Reading a minibinder's interface with a radical SAM protein

The binder covers a patch of exposed strand, flanked by helices and loops, on a radical SAM protein from Paenibacillus sp. 598K. The target chain shown may be a single domain of that protein. All structures and binding changes here are a model's predictions, not experimental observations.

The target sequence is: MPEQAFLKRCRELLERGVEFSVGTVGVREAFDAIASMRQMLPPQVYMWVNAYKDRPDYYTLEELEWLSGIDPLFGYNTHDYESKGRPCQAGVDVFYVQGDGRVKRCYKDRQVIGHLYRDGLERLSAPRLCRMERCDCYIGYIHLPGALPEGLYGERKLERIADSAAITSSSRR

The 66-residue minibinder starts as: GRPLEGVSVTIAVDANNNVSLLPDYDDDVDVDDVVELQRRILRAAFPRVYDESSTISAIIERIRSQ

Modelled complex:
């Protein structure tokens, strides 16, 4: 029942043209569930794995390879990205908008920088130094300059998360 | 419009006007609310391109195309 309901919701989102991804936490006790979920999800739905970060040597090489087969970008999620005091694209060309119109620079930094209807995103765009000690959520570090190699992502930063490029490639064959 | 509980959206706009929207929501969210928040963001941020009868994908493509 929960798995069927979840898959139905995923299909509904896809039919509505909403890009989304499915996230999980990469702890050993969840590996079988992660594998099962990947098989049940439509192939165009991107699945990401957030690395367990409380122990620096948690993963074996075999585990890293296996998780990277599920989430090709998993290896980058295993790194410790110190961020406090550093500039970031979050709040410049990337914004986190809540359902009540409050705008924040990212998921982790809870400081409200404005409101969607009052301020407009162009007026809110400004360089800001990061307040978080570490940039450790799945997506945030892709906006931290110098954290990742150039050319790692395709045409747009978020497309990799939605798997839309992979789906488009398959259909072009 | 009313606040949309339990949904948030990350929006990214690059220098070439490529727009990406990534929703963040609870498992029990109303899909209509996810779509509506994305539309509210596009309406507020790109009012000259926004059209109520177009899909989100069509609006994003118009933004990219100028």

Every substitution is in the binder. Each mutant is built on the running best, initially the starting design, and compared with it.

What happens with Tyr25Ala in the second strand and Ala44Ser in the first helix? Predicted binding is much weaker, and the mutant cannot be placed reliably. Tyr25 rests on target Leu13, and Ala44 on target Leu116. Removing a ring from one leucine and bringing a hydroxyl to the other could each spoil hydrophobic packing.

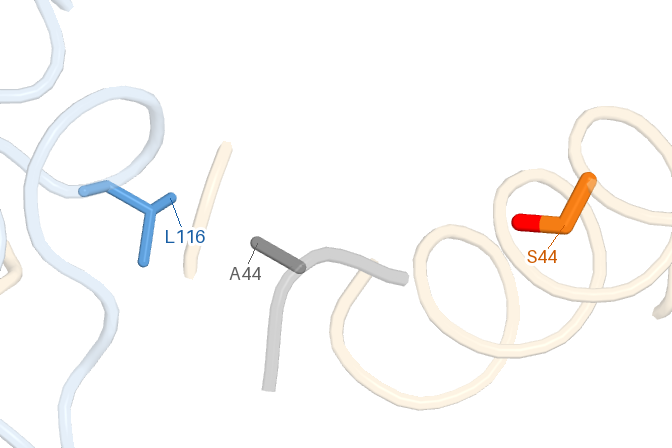
Ala44Ser is overlaid on the earlier pose beside target Leu116, with the old side chain gray, the new one orange and the target blue. Here and below, any dashes link polar atoms that lie close in one sampled model; the text counts only contacts that most of the models share.

How about Leu4Tyr in the opening loop and Asp24Glu in the second strand? The pair is expected to hurt badly, leaving the pose uncertain. Leu4 packs on target Gly99 and shares a backbone hydrogen bond with it, while Asp24 hydrogen-bonds to target Tyr96. Larger side chains may not fit either arrangement.

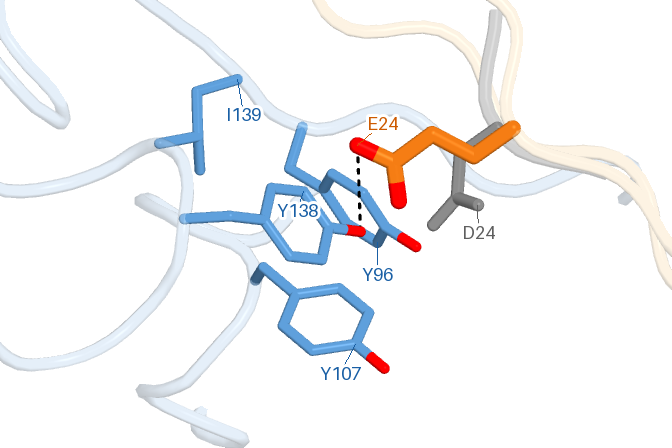
Asp24Glu is shown with target Tyr96, Tyr107, Tyr138 and Ile139.

What do Asp28Phe, in a loop, and Ser57Met, in the second helix, do? They make predicted binding far weaker, with no dependable pose. The original residues only graze target Arg9 and Gly17, respectively, so the contacts do not explain the loss.

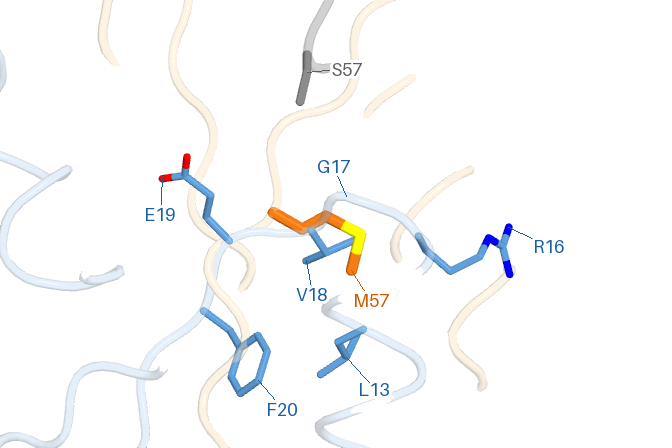
Ser57Met is overlaid on the earlier pose near target Arg16, Gly17 and Val18.

How does the binder take Val13Asn in the first strand and Leu37Ser in the first helix? Predicted binding is again much weaker, and the placement is doubtful. Val13 pairs its backbone with target Asp93, and Leu37 lies against target Gln98 and Gly99. Asparagine favors strands less than valine does, and serine offers little packing surface, so either could contribute.

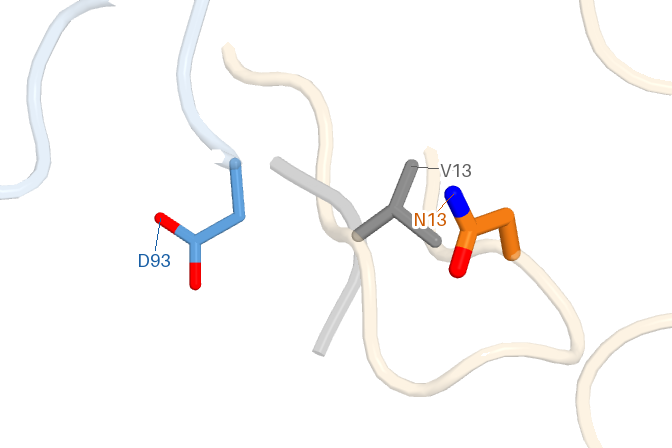
Val13Asn is overlaid on the earlier pose beside target Asp93.

What follows from Leu22Ala in the second strand and Val34Met in the first helix? These are expected to hurt greatly. Ala22 still touches target Leu158, but with less side chain to offer, and Met34 only brushes target Leu13, where valine packed. Looser packing at both leucines is a plausible cause.

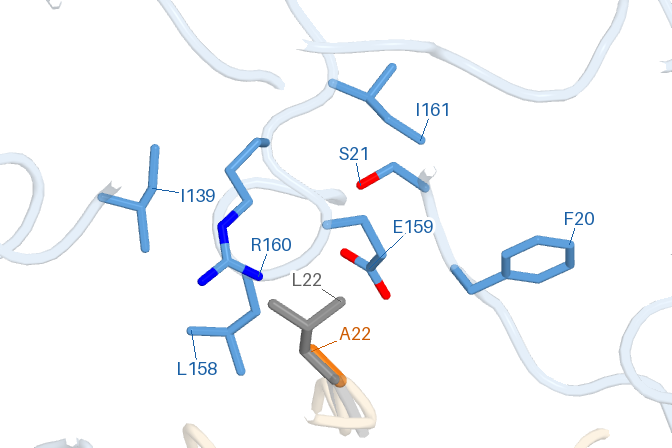
Leu22Ala is shown with target Phe20, Ser21 and Leu158.

What about Asp27Asn in a loop and Val31Ala in the first helix? Predicted binding is essentially unchanged, and the running best stays. Residue 27 holds target Arg9 through its backbone, a bond that survives the loss of charge. Ala31 gives up target Glu12 but keeps target Leu13, suggesting that the Glu12 contact matters little.

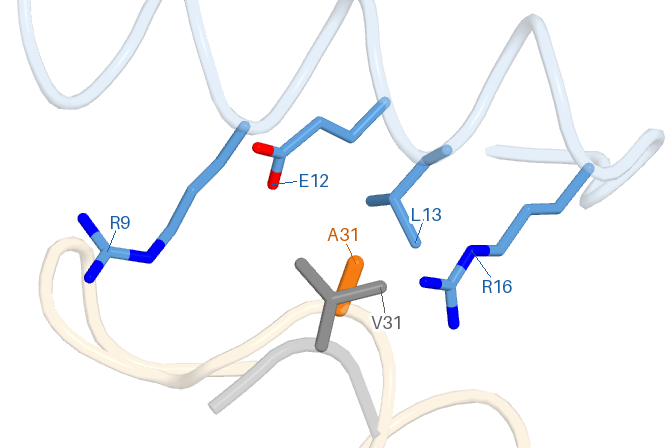
Val31Ala is shown with target Arg9, Glu12, Leu13 and Arg16.

Where do Ala12Asp in the first strand and Asn18Pro in the second lead? They give far weaker predicted binding and no trustworthy pose. Ala12 packs on target Leu158, an awkward neighbor for a charge. Asn18 hardly reaches target Glu155, but proline lacks a backbone NH and may disrupt the binder's own strand.

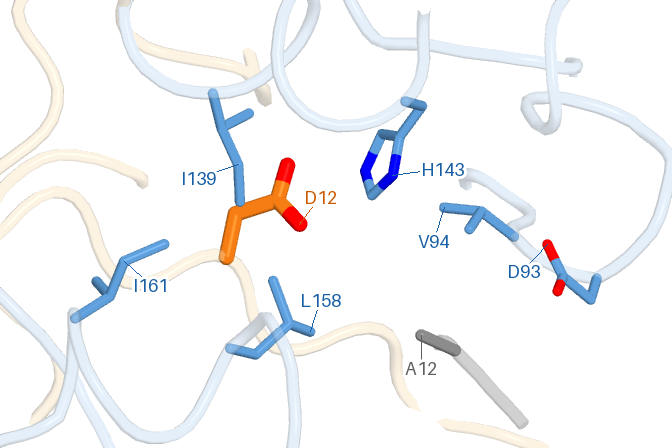
Ala12Asp is overlaid on the earlier pose near target Asp93, Val94 and Leu158.

What is the effect of Val13Ile in the first strand and Ile41Val in the first helix? Predicted binding holds about level, and neither is kept. Ile13 retains the backbone bond to target Asp93, and Val41 still packs on target Val97 and Leu116. Both sites appear to accept a similar branched hydrophobic residue.

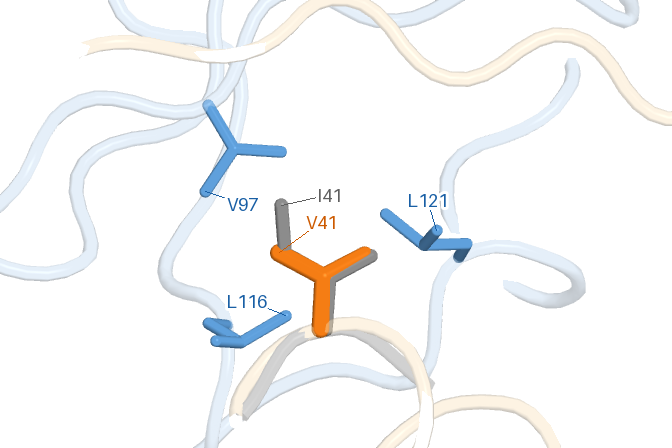
Ile41Val is shown with target Val97, Leu116 and Leu121.

How do Ile11Val and Ser20Val, one in each strand, fare? Predicted binding is weaker. Val11 keeps its backbone bond to target Phe95 and its packing on target Leu121, but no longer packs on Phe95. Val20 adds target Glu159 to its contact with Leu158, and binder Leu22 gains target Arg160. More contacts need not mean a better fit.

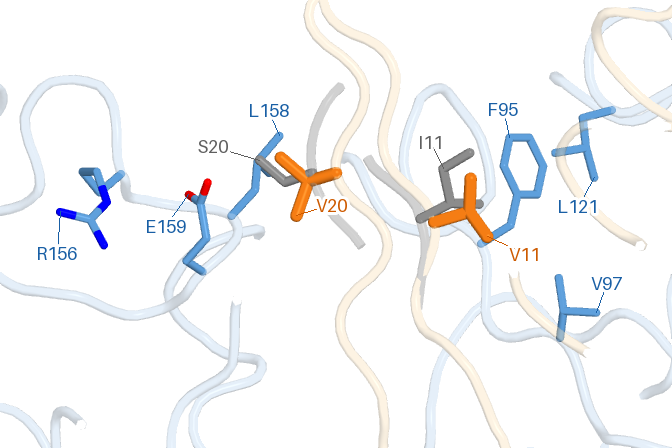
Ile11Val and Ser20Val are shown with target Phe95, Leu121, Leu158 and Glu159.

What if the first strand takes both Ala12Ser and Val13Ile? Little change in binding is predicted, so the starting design remains the running best. Ser12 packs on target Leu158 as alanine did, and Ile13 keeps the backbone bond to target Asp93. Binder Pro23 loses target Phe20 and binder Val34 loses target Leu13, with no evident net cost.

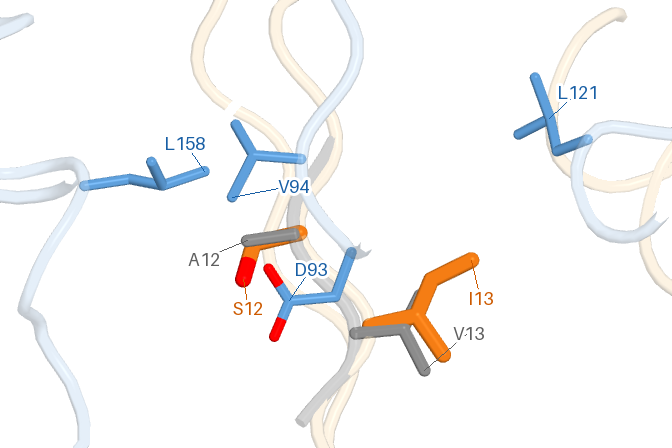
Ala12Ser and Val13Ile are shown with target Asp93, Val94, Leu121 and Leu158.

What comes of Val7Pro in the first strand and Asp32Glu in the first helix? The combination is expected to hurt severely. Pro7 keeps a backbone bond to target Gly99, Glu32 keeps the salt bridge to target Arg16, and binder Ser57 gains target Gly17. However, binder Pro3 and Leu4 let go of target Asp100 and Gly99. The rigid proline may redirect this opening loop.

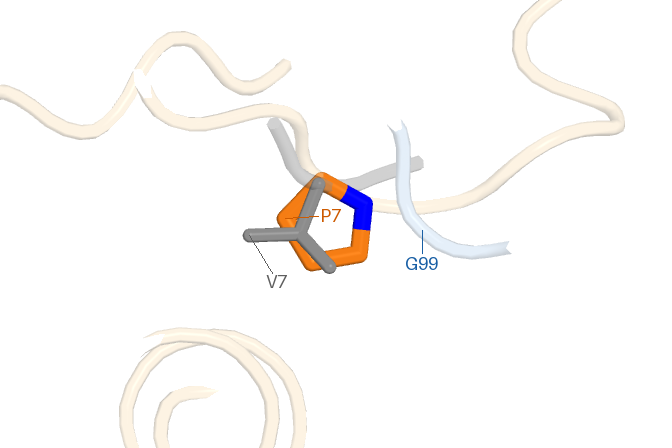
Val7Pro is shown with target Gly99.

How does the first helix respond to Leu37Gly and Arg40Asn? Predicted binding is far weaker, and the binder shifts. Leu37 packed on target Gln98 and Gly99, and Arg40 on target Tyr117, but neither replacement makes lasting contact. Packing on target Phe95, Phe20 and Leu13 is lost elsewhere, suggesting that this helix helps seat the whole binder.

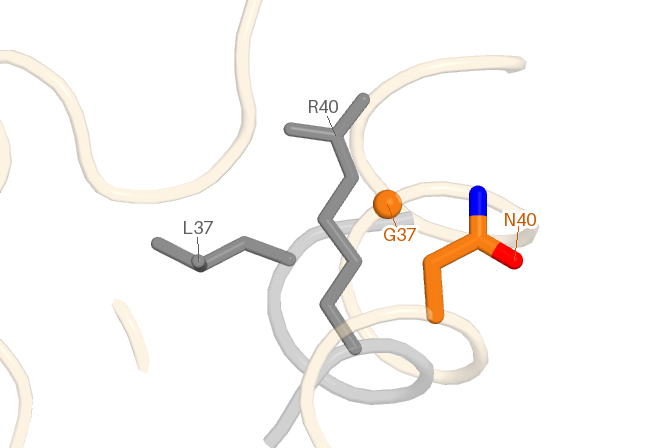
Leu37Gly and Arg40Asn are shown with the old binder laid onto the new pose and no target residue close enough to draw.

What do Asp27Trp in a loop and Asp32Trp in the first helix bring? They bring much weaker predicted binding. Trp27 keeps the backbone bond to target Arg9 and adds packing on target Pro2 and Phe6. Trp32 lies against target Arg16 without the salt bridge, and binder Val35 loses that arginine. The added surface may not repay these losses.

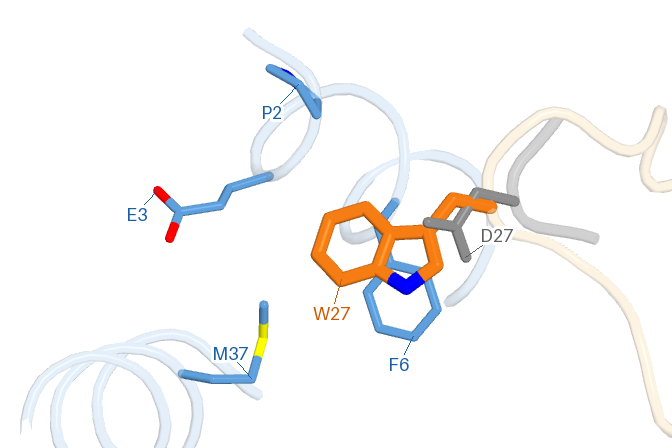
Asp27Trp is shown with target Pro2, Glu3, Phe6 and Met37.

What results from Ala12Ser in the first strand with Ala44Val in the first helix? Predicted binding is stronger, and this mutant becomes the running best. Ser12 still packs on target Leu158, while Val44 extends alanine's contact with target Leu116 to Tyr117. Binder Ile41 loses target Leu116, and binder Arg64 gains a salt bridge to target Glu19. Fuller hydrophobic packing by valine is a reasonable explanation, though it is not tested alone.

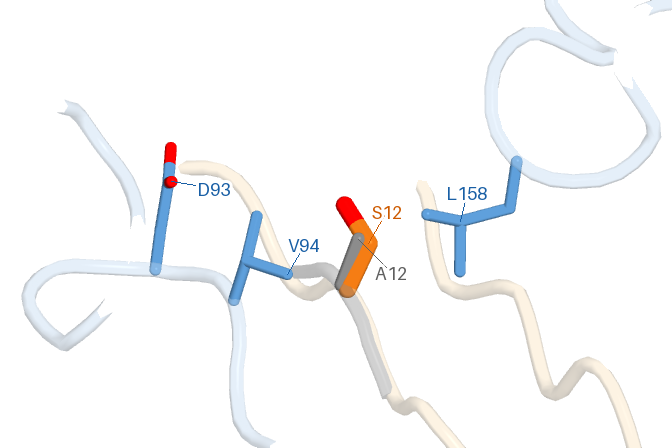
Ala12Ser is shown with target Asp93, Val94 and Leu158.

What about Leu21Met and Leu22Gln, neighbors in the second strand? They are expected to help, and join Ser12 and Val44 in the running best. Leu21 only skimmed target Glu19 and Glu159, whereas Met21 bonds to Glu159 through its backbone. Gln22 preserves leucine's packing on target Phe20 and Leu158, and its amide reaches the backbone of target Ser21.

Binder Ser12 and Ser20 also gain hydrogen bonds, to target Lys157 and the Leu158 backbone, respectively. This polar network seems to outweigh the packing lost by binder Ile11, Ser12 and Pro23, though the credit belongs to the pair.

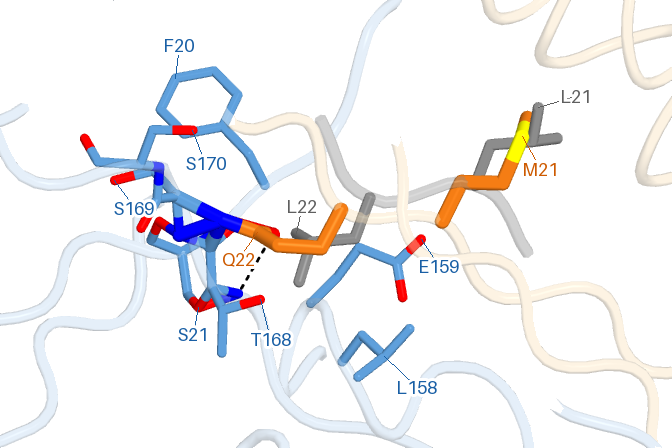
Leu22Gln and Leu21Met are shown with target Phe20, Ser21, Leu158 and Glu159.

How do Ile56Val and Glu61Arg in the second helix turn out? Predicted binding is much weaker, and the pose moves. Neither original residue has a stable target contact, and their replacements only graze the target, Val56 around Leu13 and Phe20, and Arg61 at Gly23 and Thr24. Binder Gln22 trades target Phe20 and Ser21 for Trp48 and Ile139, and binder Ser12 loses its bond to target Lys157.

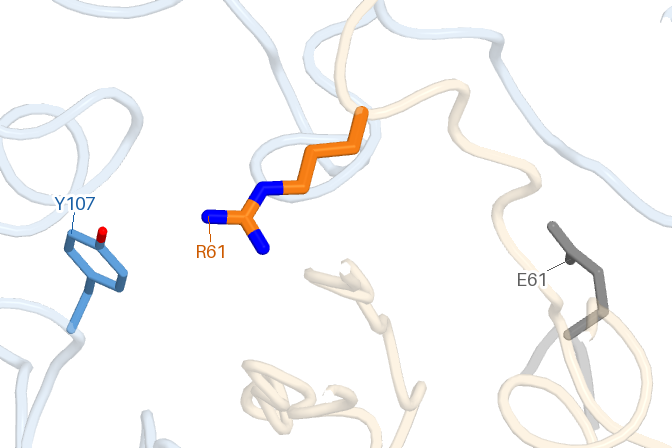
Glu61Arg is shown near target Tyr107, with the old binder laid onto the new pose.

And Glu61Arg together with Val13Ile in the first strand? This too is expected to hurt greatly, with a shifted pose. Ile13 keeps its bond to target Asp93, while Arg61 now packs on target Phe6 and Met37 and pairs backbones with target Gly23. The bonds from binder Ser12 and Met21 disappear. Since Val13Ile was tolerated earlier, the charge reversal shared by both shifted mutants is the likelier cause.

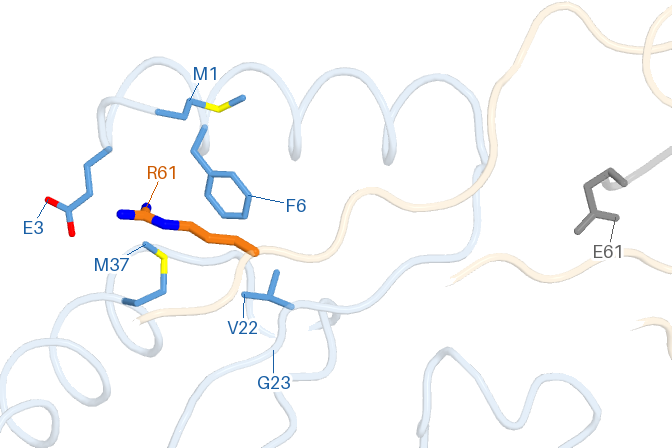
Glu61Arg is shown near target Phe6, Gly23 and Met37, with the old binder laid onto the new pose.

What do Ile11Leu in the first strand and Arg43Gln in the first helix change? Predicted binding stays about the same, and neither is carried forward. Leu11 keeps the backbone bond to target Phe95 without packing on it, so that packing appears dispensable here. Gln43 loses only a faint touch on target Tyr117.

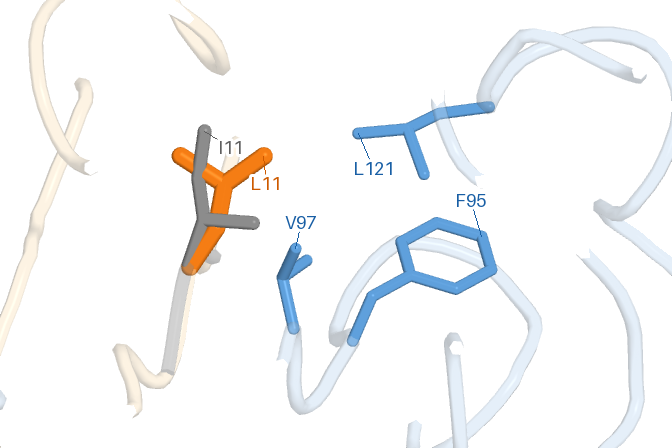
Ile11Leu is shown with target Phe95, Val97 and Leu121.

How does the second strand handle Ser20Thr and Gln22Ile? Predicted binding is far weaker. Ser20 hydrogen-bonded to target Lys157, Leu158 and Glu159, and Gln22 to target Ser21, but both replacements merely pack on Leu158. Binder Ser12 and Met21 lose their bonds too. Isoleucine cannot replace the amide, and threonine's extra methyl may crowd the target loop.

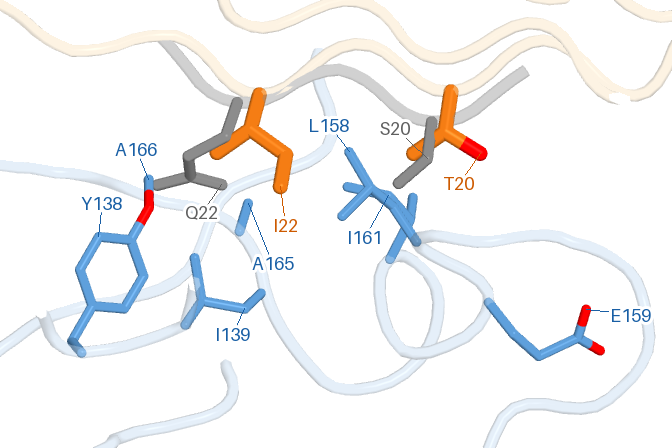
Gln22Ile and Ser20Thr are shown with target Ile139, Leu158, Glu159 and Ile161.

The best design overall carries Ala12Ser, Leu21Met, Leu22Gln and Ala44Val. Its predicted binding is much stronger than the starting design's, and its interface is modelled with confidence.

Its sequence is: GRPLEGVSVTISVDANNNVSMQPDYDDDVDVDDVVELQRRILRVAFPRVYDESSTISAIIERIRSQ

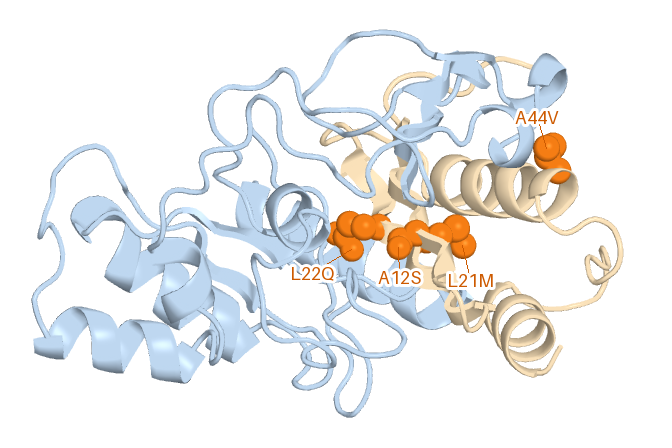
The final complex has the target in pale blue, the binder in pale orange and the side chains that differ from the start as orange spheres.

So what does this target want? The predictions favor a binder strand that pairs its backbone with target Asp93, Phe95, Val97 and Gly99, with hydrophobic residues at binder positions 11 and 13 and the opening loop held against the target. They also favor polar partners for the target loop from Lys157 to Glu159: small serines at binder positions 12 and 20, the backbone of Met21, and beside it a glutamine at 22 that both packs and hydrogen-bonds.

Around these, the favored design keeps binder Tyr25 and Val34 on target Leu13, Asp24 on target Tyr96, and Asp32 on target Arg16. Its first helix sets Leu37 against target Gln98 and Gly99, Ile41 against target Val97, and Arg40 and Val44 against the target's Leu116 and Tyr117 patch.

Because the substitutions come in pairs, the warnings are tentative. The predictions argue against prolines in the binder's strands, sharply shortened side chains at 22, 25, 37 and 40, a charge at 12, branched residues at 20, tryptophans at 27 and 32, and arginine at 61.